Student: The target is an ABM domain-containing protein: MTTSSTAVTVIARLRAAPGQEAAVRRQALSLVAPALAEPGCLSYRPYEDPLEPGSWIVVEEWTDRAAFDAHLRSPHLAAAMAAGPELLSGPPQETVLVRAD

The starting nanobody, numbered sequentially rather than by an antibody scheme, is: QVQLVESGGGMVQPGGSLRLSCAASGFTFDKYWMSWVRRAPGKGPEWVSTINTNGGVPYYADSVKGRFTISRDNAKNTLYLQMNSLKPEDTALYYCARGGKNYPDTDALDYWGQGTQVTVSS

A model of the two together, with the target as the first chain:
């Protein structure tokens, strides 16, 4: 389906606090199924940096900005955000992009 | 017009305390993540702390954890930084910065104040 809305790609960077690497891994993976079930989620793929354990990138694709905004209000993301200060060394760093083509 | 005005800086001895304030206007303050960033003499900007829209999720740089507390009062459109156990290395110009609308978009620290100077020396 083609719409006038522009799909968005989100790059989220996470860094585990020292000693929280396993907990961050569990949380990152636990969000995949709920995110994929959201209306407008096209893909949701967590990656861990092989050279820097505990450093993660999540590559997300959403049908439009409104779908991503709804994701930000989801119960599963709210729970993850509440745990963030204990699990992460800083806030997730997110970049919202549109495809050039 | 978005405006961010920091205050509360000053000169203090090591071990002392200061409370910074940032008065915000010209935008819906309670929809934005907010941050403190500092610039020490001869150095680039250093992230200090970030807080979510309702004040319930604070983050801190390792260098300030346990000593600094970020908070916000959305009824007063004001961001705060309580700084305790201050050290000479905390000497810097402290800026209030606006983050992302509803998410912690660090690439969108798009509006900054003029800064308030904190000097920690005997």

How does it sit?

Tutor: Every structure and binding effect here is computed, not measured. The binder's framework W47 and CDR2 residues T50, V57 and Y59 cover the target's helical M81, G84 and P85 and loop residues G90 and P91. In CDR3, Y103 lies against target F68, L72 and V96, and P104 against target M81 and P92.

Student: Assume the binder acquires T50V. Is binding predicted to drop?

Tutor: Yes, it's predicted to drop. T50 rests on target P91, and the mutant has no reliable pose. Valine is similar in size, so threonine's hydroxyl may matter.

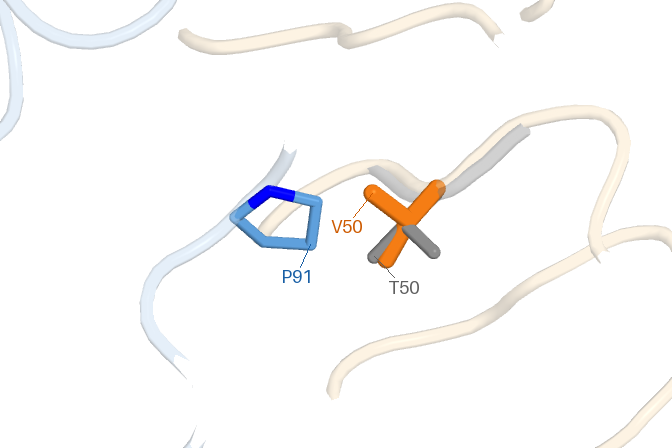
T50V near target P91, with the old side chain gray, the new one orange and target residues blue. Throughout, dashed lines are the polar contacts of just the one model drawn; the text counts only contacts that most of the models share.

Student: Does T50Q/P104L/D107E improve affinity?

Tutor: No, predicted affinity drops sharply, and no convincing pose emerges. Larger side chains may crowd target P91, M81 and P92, where T50 and P104 sit, while D107 only grazes target T95. No single mutation can be blamed.

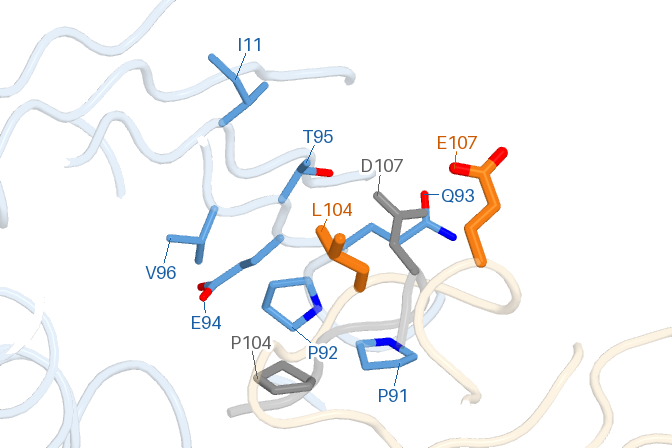
P104L and D107E beside the target's P91 to V96 stretch.

Student: If the binder carried Y103I, would binding get stronger?

Tutor: No, it's expected to weaken. The mutant's placement is uncertain, but a short, branched side chain probably cannot span target F68, L72 and V96 as the ring does.

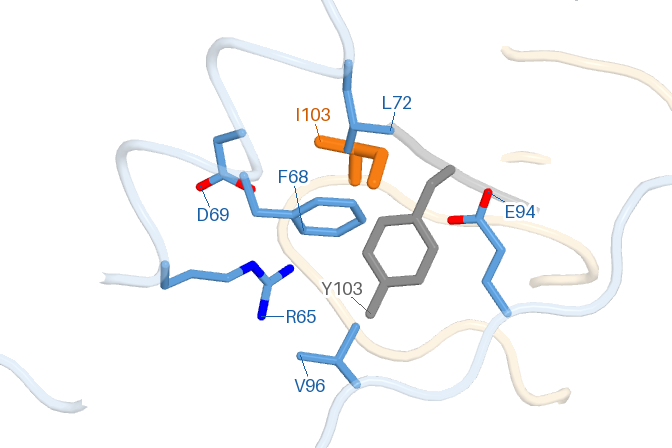
Y103I among target F68, L72 and V96.

Student: If the parent sequence acquires T106L, which way does binding move?

Tutor: Steeply downward, in the prediction. T106, in CDR3, only brushes target Q93, and the mutant lacks a dependable pose. Leucine may be too bulky or nonpolar beside that strand.

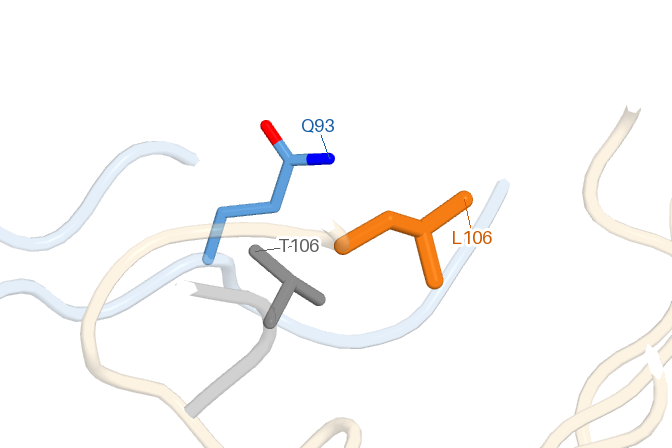
T106L beside target Q93.

Student: Assume N54D is introduced. Is binding predicted to drop?

Tutor: No, it's predicted to rise greatly, and this mutant becomes the parent sequence. Neither residue at this CDR2 position steadily touches the target. Yet target Q93 gains hydrogen bonds from the binder's T106 side chain and the backbones of T106 and D107, suggesting an indirect effect.

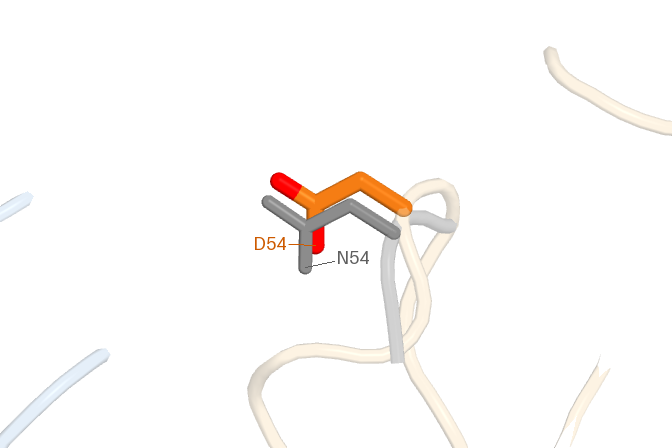
N54D, with no target residue close enough to draw.

Student: Can you tell me whether Y59H improves affinity?

Tutor: Predicted affinity falls sharply. Y59 lies across target G84, P85, G90 and P91, whereas the mutant cannot be placed confidently. Glycines and prolines offer a surface that probably suits a broad ring better than smaller, more polar histidine.

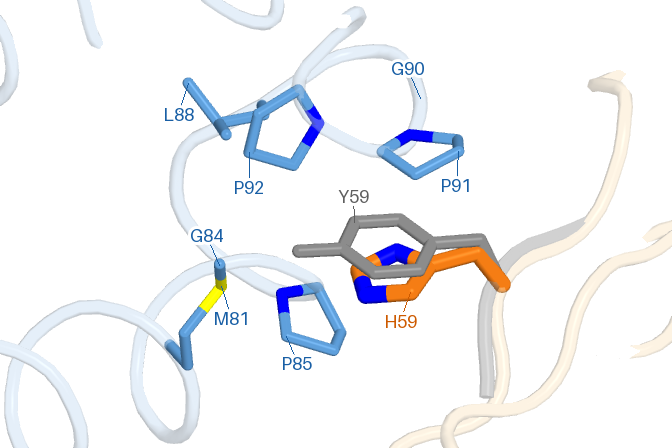
Y59H against target G84, P85, G90 and P91.

Student: If the binder carried V57I, would it bind more strongly?

Tutor: No, modelled binding stays about the same, so the parent sequence keeps valine. Both residues touch target M81 and P85. Binder W47 gains contact with target G90, while the T106 and D107 backbones lose their hydrogen bonds to target Q93.

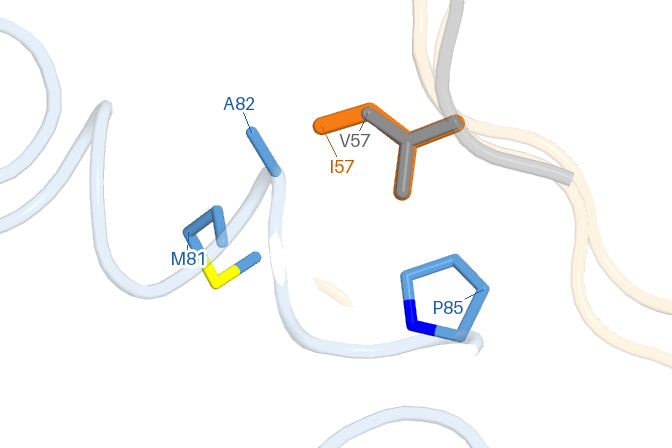
V57I beside target M81, A82 and P85.

Student: Where would binding go with P104A?

Tutor: Far downward, by prediction, with no trustworthy pose. P104 nestles against target M81, P92 and E94, and forms a backbone-to-backbone hydrogen bond with that glutamate. Proline's ring plausibly supplies both packing and the rigidity that aligns this bond.

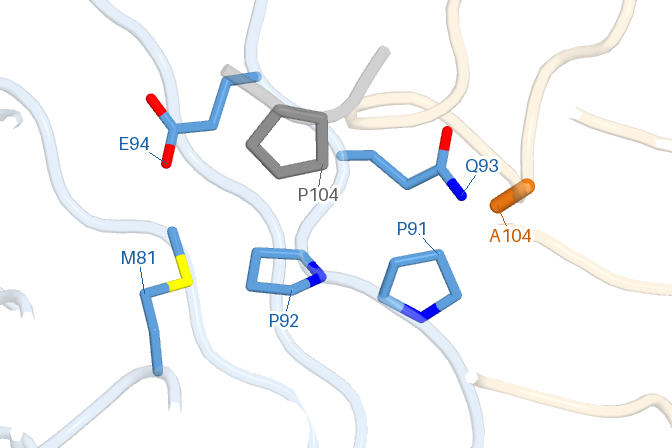
P104A near target M81, P92 and E94.

Student: Suppose Y59L/T106G/D107S is introduced. Should binding drop?

Tutor: Yes, a large drop is predicted, and the pose is unresolved. The mutations remove Y59's ring, T106's side-chain hydrogen bond to target Q93 and D107's salt bridge with target R13. Their separate costs are unknown.

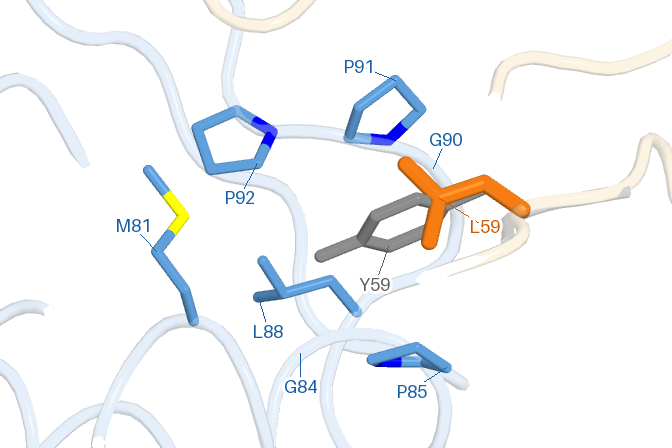
Y59L against target G84, P85, G90 and P91.

Student: Does Y103Q/D105T/D107L improve affinity?

Tutor: No, computed affinity drops. Q103 hydrogen-bonds to target R65 and the backbone of target E94, but gives up tyrosine's packing. T105, like the aspartate, only skims the target strand. L107 loses the links to target R13 and Q93, and T106's backbone bond to that glutamine also goes. The new polar contacts apparently cannot compensate.

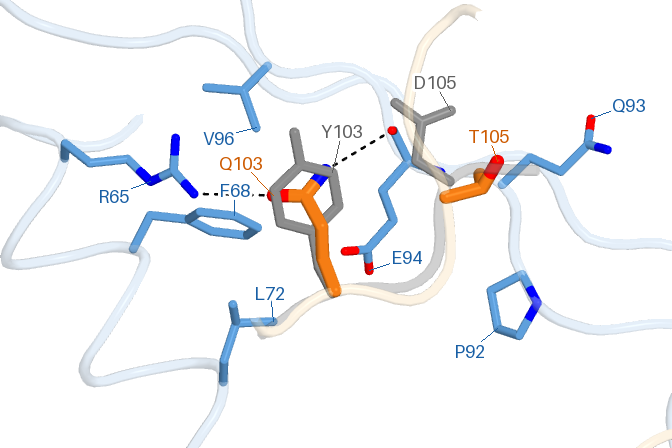
Y103Q and D105T near target R65, F68, Q93 and E94.

Student: If the binder carried D105R, would binding strengthen?

Tutor: Yes, it's predicted to strengthen, and the parent sequence takes this mutation. Aspartate hardly reaches target Q93 and E94, whereas arginine lies against target T95. Binder Y59 gains target P92, though Y103 loses target F68. Greater reach may help, as may removing a negative charge near target E94.

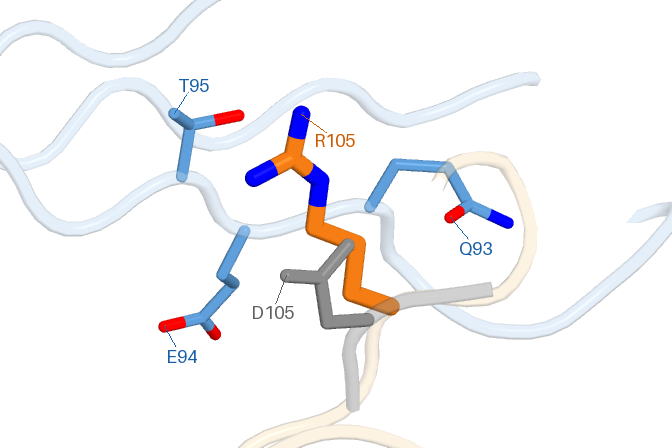
D105R beside target Q93, E94 and T95.

Student: If the parent sequence acquires K31E/D54N/N102G, which way does binding move?

Tutor: Upward, in the prediction, so all three carry forward, including the return to N54. Position 31, in CDR1, and position 54 make no lasting target contact before or after, and CDR3 position 102 still only grazes target L72. Y103 regains target F68. Glycine might let the loop settle, but no mutant isolates it.

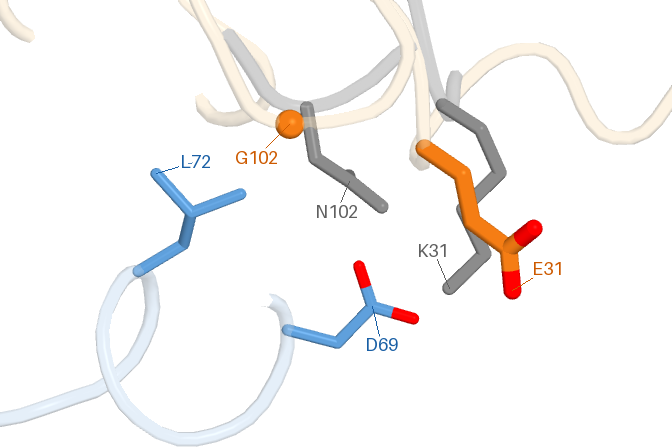
N102G and K31E, with target D69 and L72.

Student: Assume Y103M is introduced. Is binding predicted to drop?

Tutor: Yes, it's predicted to drop steeply. Methionine touches the same target residues, F68, L72, E94 and V96. However, binder K101 loses its backbone hydrogen bond to target R65, Y59 loses target P92, and P104 stops packing against target E94. The rigid ring may brace the surrounding interface.

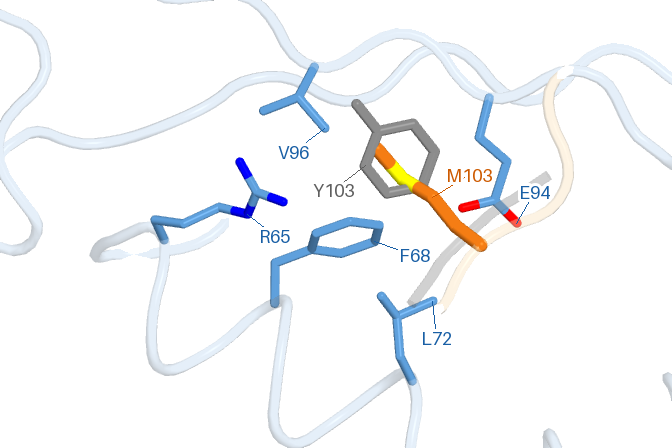
Y103M among target R65, F68, L72, E94 and V96.

Student: Would Y59V improve affinity?

Tutor: No, expected affinity is much lower, with no credible pose. Valine seems too short to cover tyrosine's patch of target G84, P85, G90, P91 and P92.

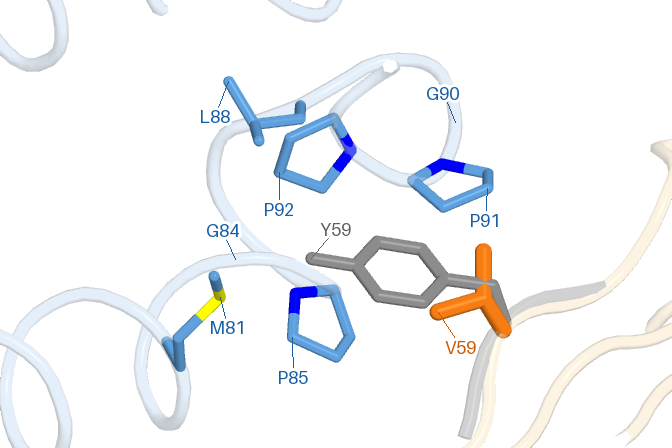
Y59V near target G84, P85, G90, P91 and P92.

Student: If the binder carried T106S, would binding get stronger?

Tutor: No, modelled binding weakens. Threonine hydrogen-bonds to target Q93 through backbone and side chain; serine merely leans on it and bonds to target T95 instead. Binder T50 gains target P91, but Y59, P104 and R105 lose target P92, M81 and T95, respectively. Threonine's methyl may help orient its hydroxyl.

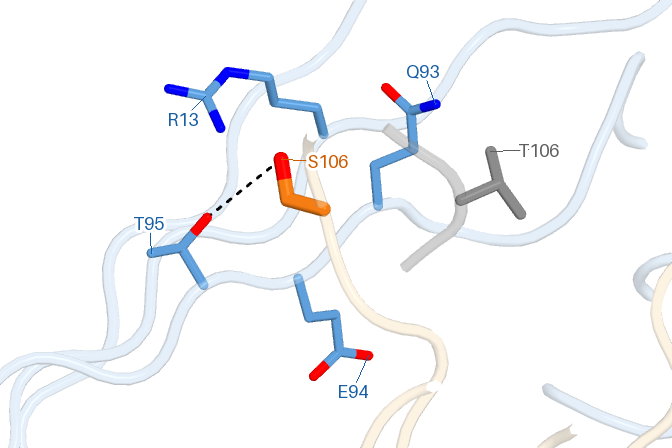
T106S near target R13, Q93, E94 and T95.

Student: With T53N/G102D/R105N, which direction would binding take?

Tutor: Sharply downward, by prediction. CDR2 position 53 still makes no steady contact, and position 102 still skims target L72. N105 trades packing against target T95 for a hydrogen bond to target E94's backbone. Binder T50 gains target P91, while K101 loses target R65 and Y103 loses target F68. CDR3 may shift, though the responsible mutation is unclear.

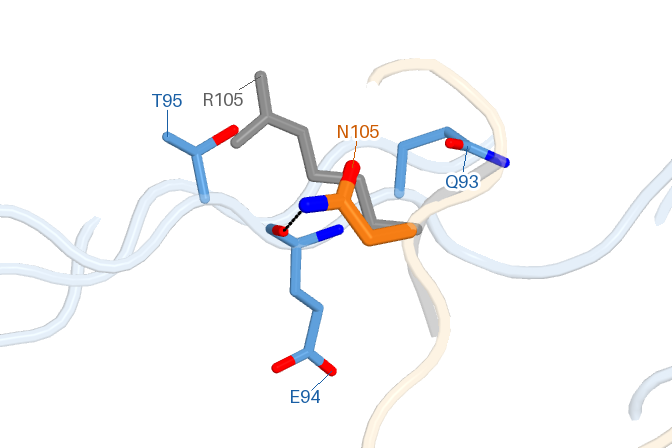
R105N beside target Q93, E94 and T95.

Student: Which design ranks highest overall?

Tutor: The one carrying K31E/N102G/D105R relative to the start. It is predicted to bind far better, with a confidently modelled interface: QVQLVESGGGMVQPGGSLRLSCAASGFTFDEYWMSWVRRAPGKGPEWVSTINTNGGVPYYADSVKGRFTISRDNAKNTLYLQMNSLKPEDTALYYCARGGKGYPRTDALDYWGQGTQVTVSS

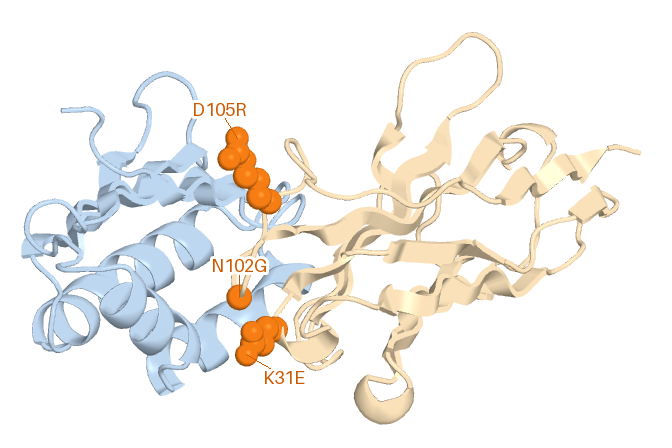
The final complex, with the target pale blue, the binder pale orange and side chains that differ from the start as orange spheres.

Student: What does this target want from a binder?

Tutor: The predictions favor tyrosine at binder position 59, over the target's glycine- and proline-rich patch, and at 103, against target F68, L72 and V96. They favor proline at 104 and threonine at 106, hydrogen-bonding to the target strand at E94 and Q93, and arginine over aspartate at 105, beside target T95. Valine or isoleucine suits position 57, against target M81 and P85.

They disfavor smaller or nonaromatic replacements for either tyrosine, losing the proline, leucine or serine at 106, and valine at 50. Positions without steady contact also deserve attention, since they can alter how CDR3 is predicted to meet the target.